Researcher: The target is an acyl-CoA thioesterase from Pseudomonadota, possibly one domain of it, and the binder is a 67-residue minibinder.

Target: MSVENGADIRREDFGYRLQIPTRWEDCDAYGHVNNVVYYSWFDTAVTRMLYERGVISLHESPAIGLCVESHCTYYKPVEFPQEIEARVRVGRAGSKSLRYEIALFLEGEDSPAASGYFVHVFVDRHTRRSTPLSGAARGAIADLVVAG

Starting binder: GNEEEYERYVLIGEAMAIIFKKLSERGISIDEKFLAEQLRKVYKKYGKEKFKEKAEELLEELIEIYG

Here is the predicted structure of the unmutated complex.
Amino acid sequence: MSVENGADIRREDFGYRLQIPTRWEDCDAYGHVNNVVYYSWFDTAVTRMLYERGVISLHESPAIGLCVESHCTYYKPVEFPQEIEARVRVGRAGSKSLRYEIALFLEGEDSPAASGYFVHVFVDRHTRRSTPLSGAARGAIADLVVAG
Amino acid sequence: GNEEEYERYVLIGEAMAIIFKKLSERGISIDEKFLAEQLRKVYKKYGKEKFKEKAEELLEELIEIYG
């Protein structure tokens, strides 16, 4: 469990990094990014990581991930035109599920703007039944798995 | 604890996959996050034993609303 402002959450404890620019269309009139966009950032970071690691692909992977739960704790607003540094690690790897932990950092700041988790259950692309990840897929993300 | 949470995730994911398929066959599109939230509410309200039955009832409701 993180502290109130996420001060114990450090970017170096997360093995995967993605830089995401803010978009004006995601902001309110004051330039603050709408909270719903934070889930889009979680999804983007997780999904790009899985693609880069070869765990999923748009048309060919034997399994696809369905997000069954996500949560975001907001510590400070993100404003246009900031960029966020999304950091992803795997907090728990089940046979058919992965629970990712995500933290979002702003440039020059040591504590995150937000943190949370994102859970995929993997299903067979064709039968739609839940399916274990292959050994190759598990190996591809093994370096991101942390002890709880 | 963790074993029960894992079982919940798998049940919800399987229900989502079935519901997406059946809605897609009818030309109905639904937001993934919204569907997951509805299924988590179903699980919380009715528990593991009744979940599959109640998830199927949710599917019928979604078809009526969006079909």
């Amino acid at each position: 469990m993180s502290v109130e402002n996420g001060a114990d959450i450090r970017r170096e404890d997360f093995g995967y990094r993605l830089q995401i620019p803010t978009r004006w269309e995601d902001c309110d009139a004051y330039g603050h990014v709408n909270n719903v966009v934070y889930y889009s950032w979680f999804d983007t970071a997780v999904t790009r990581m899985l693609y880069e690691r070869g765990v999923i692909s748009l048309h060919e992977s034997p399994a696809i991930g369905l997000c069954v739960e996500s949560h975001c704790t907001y510590y400070k607003p993100v404003e246009f035109p900031q960029e966020i540094e999304a950091r992803v690690r795997v907090g728990r790897a089940g046979s058919k599920s992965l629970r990712y932990e995500i933290a979002l950092f702003l440039e020059g700041e040591d504590s995150p703007a937000a943190s949370g988790y994102f859970v995929h259950v993997f299903v067979d692309r064709h039968t739609r039944r839940s399916t274990p990840l292959s050994g190759a897929a598990r190996g591809a993300i093994a370096d991101l798995v942390v002890a709880g | 604890g963790n074993e029960e949470e894992y079982e919940r995730y798998v049940l919800i994911g399987e229900a989502m996959a079935i519901i997406f398929k059946k809605l897609s066959e009818r030309g109905i599109s639904i937001d993934e996050k919204f569907l997951a939230e509805q299924l988590r509410k179903v699980y919380k309200k009715y528990g593991k034993e009744k979940f599959k039955e109640k998830a199927e009832e949710l599917l019928e409701e979604l078809i009526e609303i969006y079909g």

Where do they meet?

Modeller: Two binder helices lie against the target's strand from G65 to S70, neighbouring strands, and the loops around S95 and R129. All structures and outcomes here are computed predictions about the interface, not measurements.

Researcher: Binder R8, in helix 1, forms a salt bridge with target E69. Would R8H make a poorer binder?

Modeller: No, a better one is predicted, and it becomes the reference. H8 has no steady target contact, while binder Y6 loses its hydrogen bonds to target S95 and K96 and settles against R92. These contacts don't explain the gain.

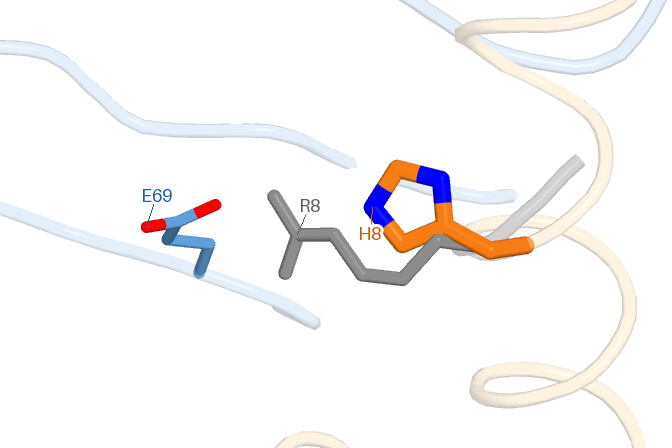
R8H near target E69, with the old side chain gray, the new one orange and the target blue. Only one of the repeated predictions is pictured each time, with dashes for its possible hydrogen bonds; the text counts only contacts that most of the models share.

Researcher: Binder Y6, in helix 1, now touches target G94 and hydrogen-bonds to R92. Is Y6Q predicted to improve on the reference?

Modeller: No, they are roughly equal. Q6 hydrogen-bonds to target S95 instead, perhaps an even trade.

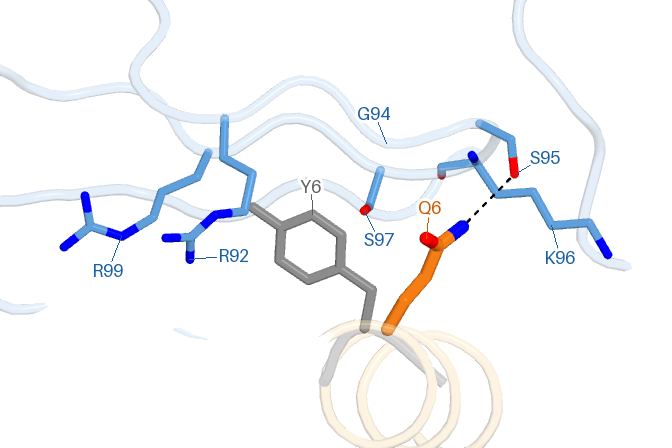
Y6Q with target R92, G94 to S97, and R99.

Researcher: Binder A36, in helix 2, rests on target V68. Would A36E outcompete the reference?

Modeller: No, it is predicted to lose badly, with no reliable placement on the target. Glutamate is probably too large and polar for this spot.

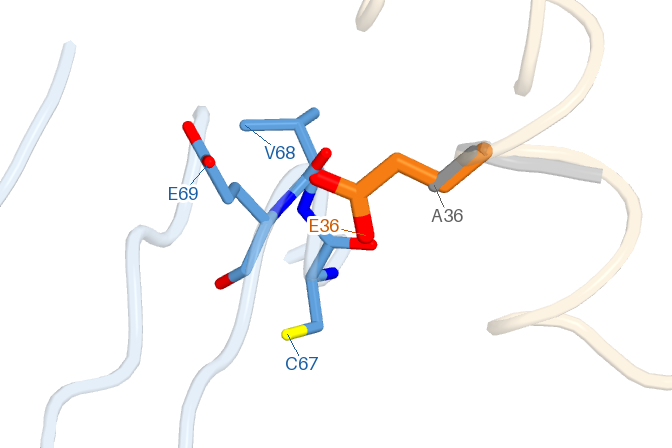
A36E laid onto the reference's pose, beside target C67, V68 and E69.

Researcher: Binder R40, in helix 2, hydrogen-bonds to target V68's backbone and lies against E69. Would R40Q weaken binding?

Modeller: Yes, in the prediction. Q40 keeps the backbone bond but loses E69, and small gains elsewhere don't compensate. Arginine's reach and charge may suit that acidic neighbour.

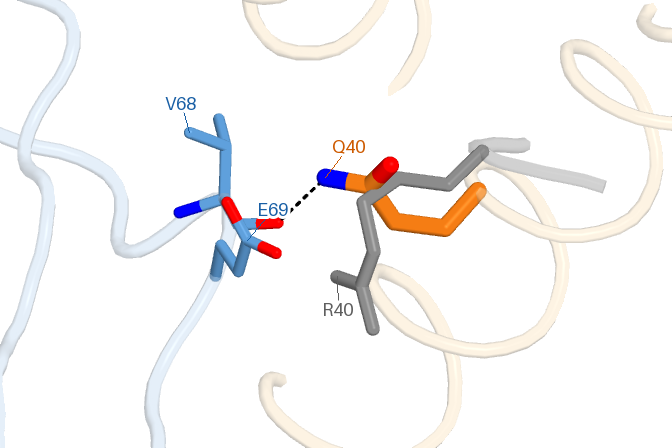
R40Q with target V68 and E69.

Researcher: Back to binder Y6, against target R92 and G94. Is Y6E an improvement?

Modeller: Yes, a predicted improvement, so the reference now carries Y6E/R8H. E6 nestles against target G94, S95 and S97, hydrogen-bonding to the backbone of S95, K96 and S97 and to the S97 side chain. A carboxylate can accept several bonds from a loop's amide groups, which likely explains the gain.

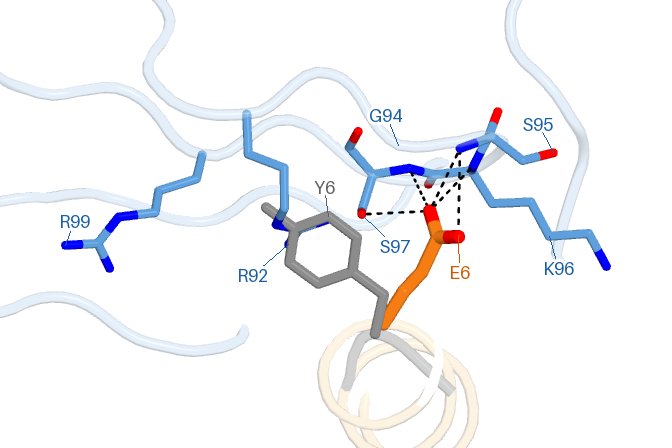
Y6E with target R92, G94 to S97, and R99.

Researcher: Binder K21, in helix 1, leans on target R128. Would K21M beat the reference?

Modeller: Plausibly not; they look evenly matched in the model. M21 keeps that contact, so the charge seems unimportant.

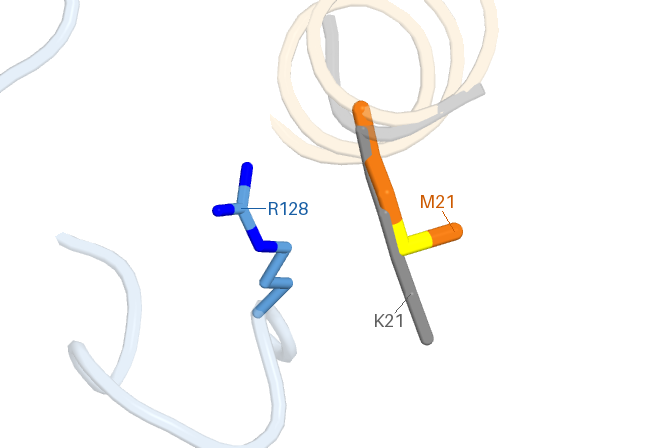
K21M with target R128.

Researcher: Binder M16, in helix 1, sits on target L66 and V68. Suppose it were M16Y: a poorer binder?

Modeller: Yes, a poorer one is expected. Y16 keeps only L66, while binder F20 loses L66 and binder A17 loses its backbone bond to target R128. A rigid ring probably fits this hydrophobic patch less well than flexible methionine.

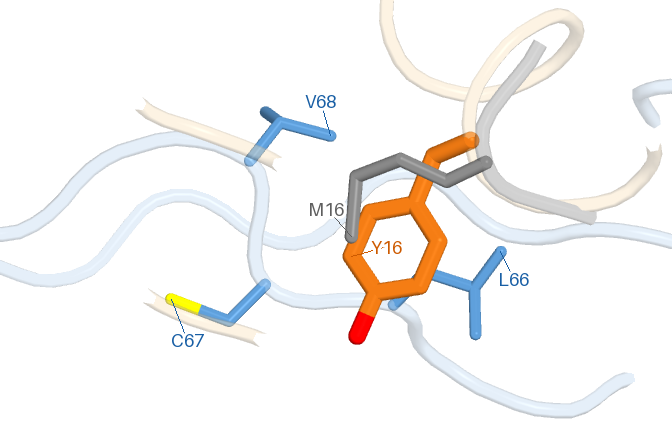
M16Y with target L66, C67 and V68.

Researcher: Binder E14, in helix 1, hydrogen-bonds to target S130's backbone and side chain. Does E14R improve on the reference?

Modeller: No, it is a large predicted step backward. Both bonds go, as does binder A17's bond to target R128. R14 also lies near target R129, likely adding repulsion.

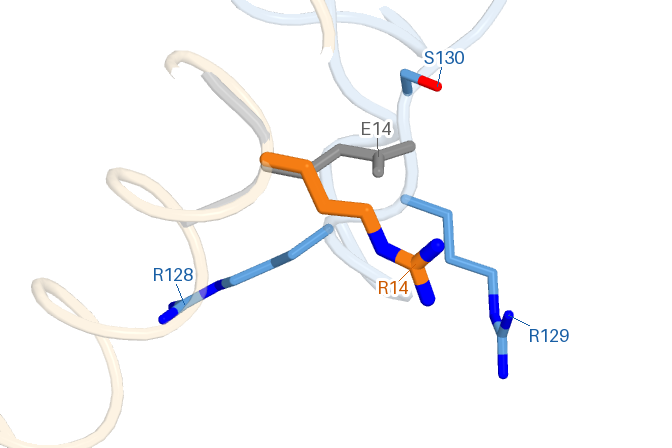
E14R with target R128, R129 and S130.

Researcher: Binder Y9, in helix 1, covers target V68, E69 and V119 and hydrogen-bonds to E69. Would Y9R win out?

Modeller: No, it is predicted to fare far worse, and its position on the target becomes uncertain. Arginine presumably cannot replace the ring's fit over the two valines.

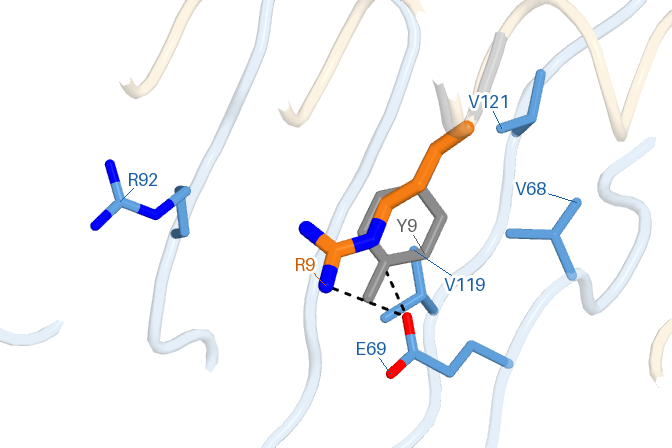
Y9R with target V68, E69, R92, V119 and V121.

Researcher: Binder K21 again, resting on target R128. Would K21Q make binding poorer?

Modeller: No, it is modelled as about as good as before. Q21 keeps the contact and adds a hydrogen bond to R128, but binder A17 loses its own, so the two may cancel.

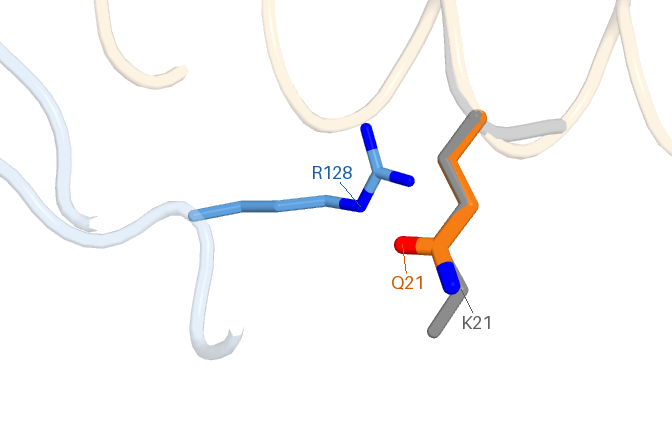
K21Q with target R128.

Researcher: And is the shorter K21N, at that same R128 contact, an improvement?

Modeller: No, the prediction is roughly equal. N21 makes the same exchange of hydrogen bonds as glutamine. This position appears tolerant, and the reference keeps lysine.

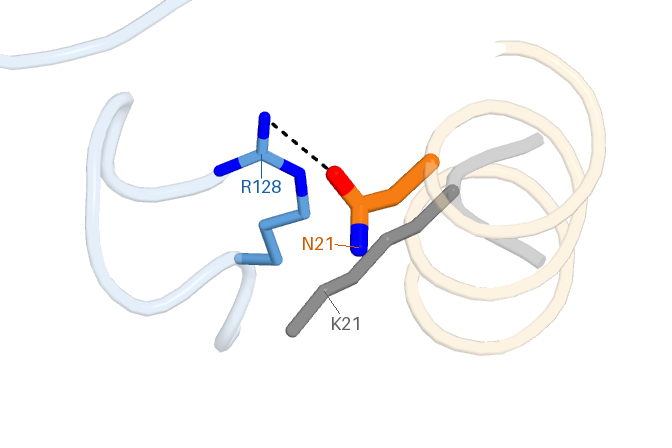
K21N with target R128.

Researcher: Would E14F, replacing the binder glutamate bonded to target S130, outcompete the reference?

Modeller: No, it is expected to lose by a wide margin. F14 lies against target R128 and R129, and binder E6 loses some packing with target S95. Both replacements at 14 forfeit the S130 bonds, the likely common cause.

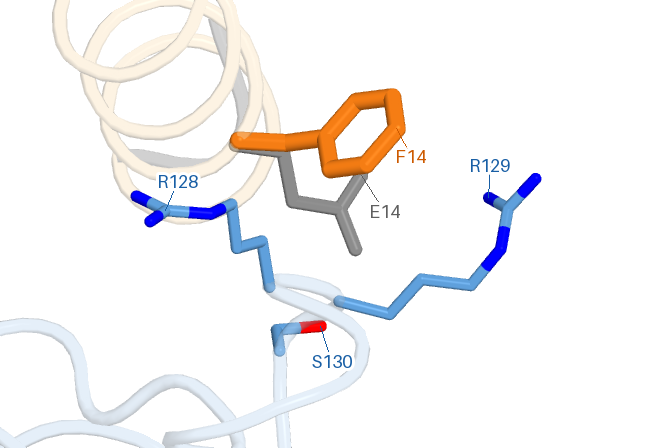
E14F with target R128, R129 and S130.

Researcher: Binder N2, at the start of helix 1, only grazes target R92. Would N2H be a poorer binder?

Modeller: No, about the same is predicted. H2 rests more fully on R92, but this peripheral contact seems to add little.

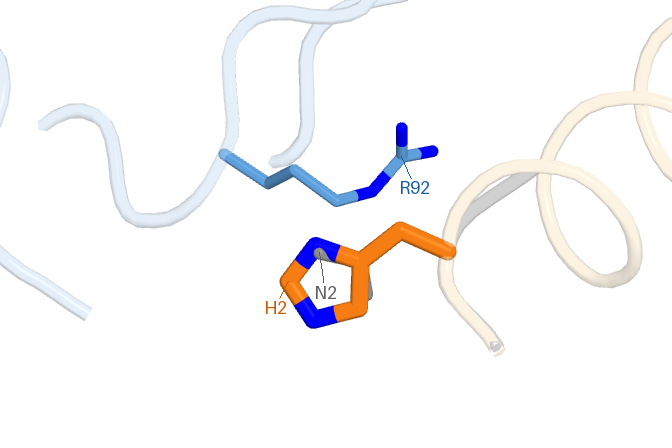
N2H with target R92.

Researcher: Binder E32, in helix 2, touches target C67 and hydrogen-bonds to its backbone, close to the like-charged D43. Is E32F an improvement?

Modeller: No, a predicted step backward. F32 finds no lasting contact, and binder A17's bond to target R128 and binder F20's contact with target L66 disappear. The C67 bond may be worth more than relief from D43.

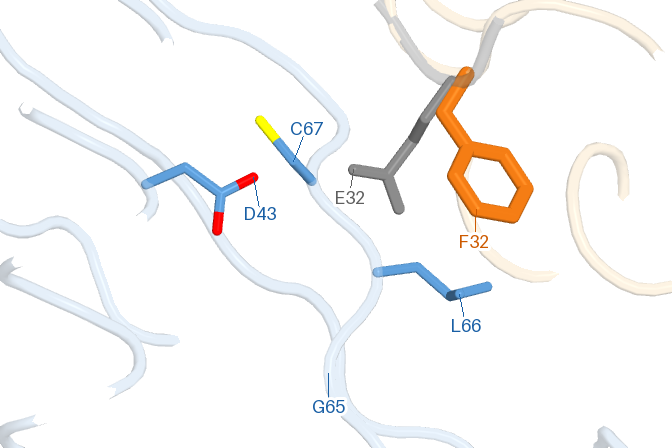
E32F with target D43, G65, L66 and C67.

Researcher: Would E32W, at that same contact with target C67, outcompete the reference?

Modeller: No, the model suggests it would lose. W32 reaches target C67 and F118, but the backbone bond is gone and binder F20 again leaves L66. Both rings seem to sacrifice that bond and disturb nearby packing.

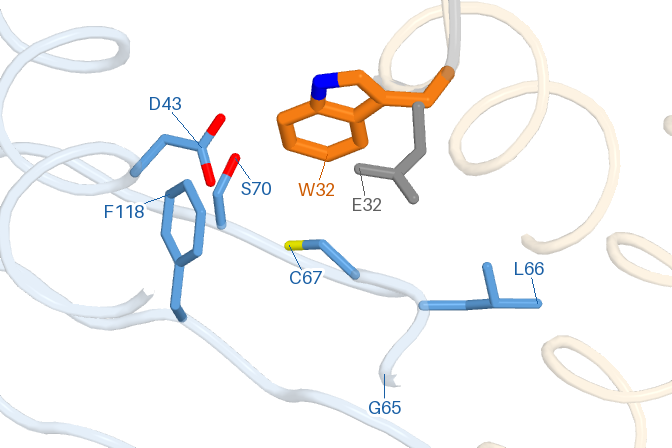
E32W with target D43, G65 to C67, S70 and F118.

Researcher: Binder E6 hydrogen-bonds along target S95 to S97. Would E6R make a poorer binder?

Modeller: Yes, a far poorer one is predicted. R6 loses those bonds and sits near target R92, positive against positive. Binder E5 picks up backbone bonds to S95 and K96 without rescuing the variant, though this again suggests the loop favours a carboxylate.

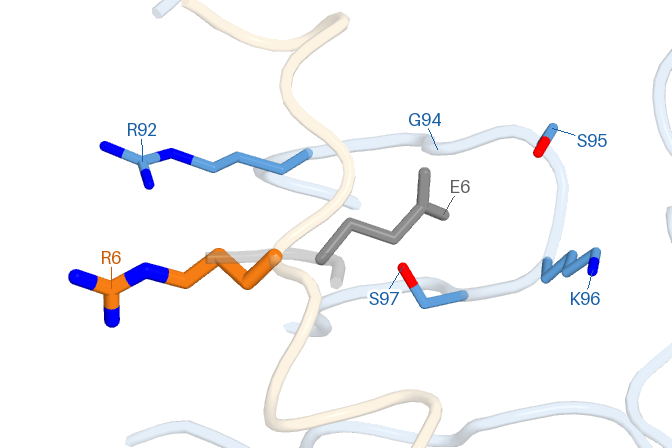
E6R with target R92 and G94 to S97.

Researcher: Binder A36 still rests on target V68. Is A36N an improvement?

Modeller: No, it is computed to be a step backward. N36 touches V68 and bonds to its backbone, while binder R40 loses its bond there. New salt bridges, from binder R40 to target E69 and binder E5 to target R92, don't make up the difference. Like glutamate, asparagine is probably too large or polar here.

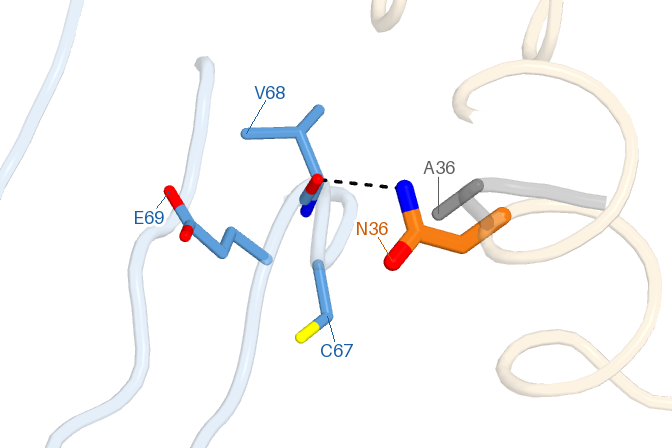
A36N with target C67, V68 and E69.

Researcher: Which design is best overall?

Modeller: The one carrying Y6E/R8H. It is predicted to bind far better than the start, with a confidently modelled interface.

Final binder: GNEEEEEHYVLIGEAMAIIFKKLSERGISIDEKFLAEQLRKVYKKYGKEKFKEKAEELLEELIEIYG

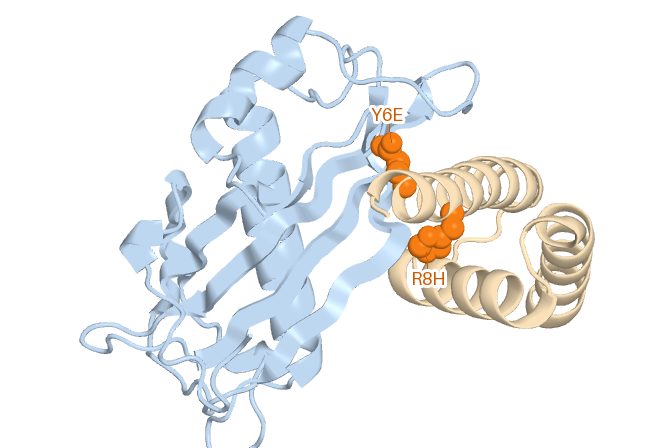
The final complex, target pale blue and binder pale orange, with the Y6E and R8H side chains as orange spheres.

Researcher: What does this target want from a binder?

Modeller: The predictions favour two binder glutamates that hydrogen-bond to target loops: E6 at S95 to S97, and E14 at S130. Over the hydrophobic surface of target L66, V68 and V119, they favour tyrosine at binder position 9, flexible methionine at 16 and small alanine at 36. They also favour binder E32 and R40, which bond to the target backbone at C67 and V68. Histidine does better than arginine at binder position 8, for unclear reasons, while 2 and 21 tolerate the replacements tried.

They argue against arginine at binder positions 6, 9 and 14, aromatic rings at 14, 16 and 32, larger polar side chains at 36, and shortening R40 to glutamine.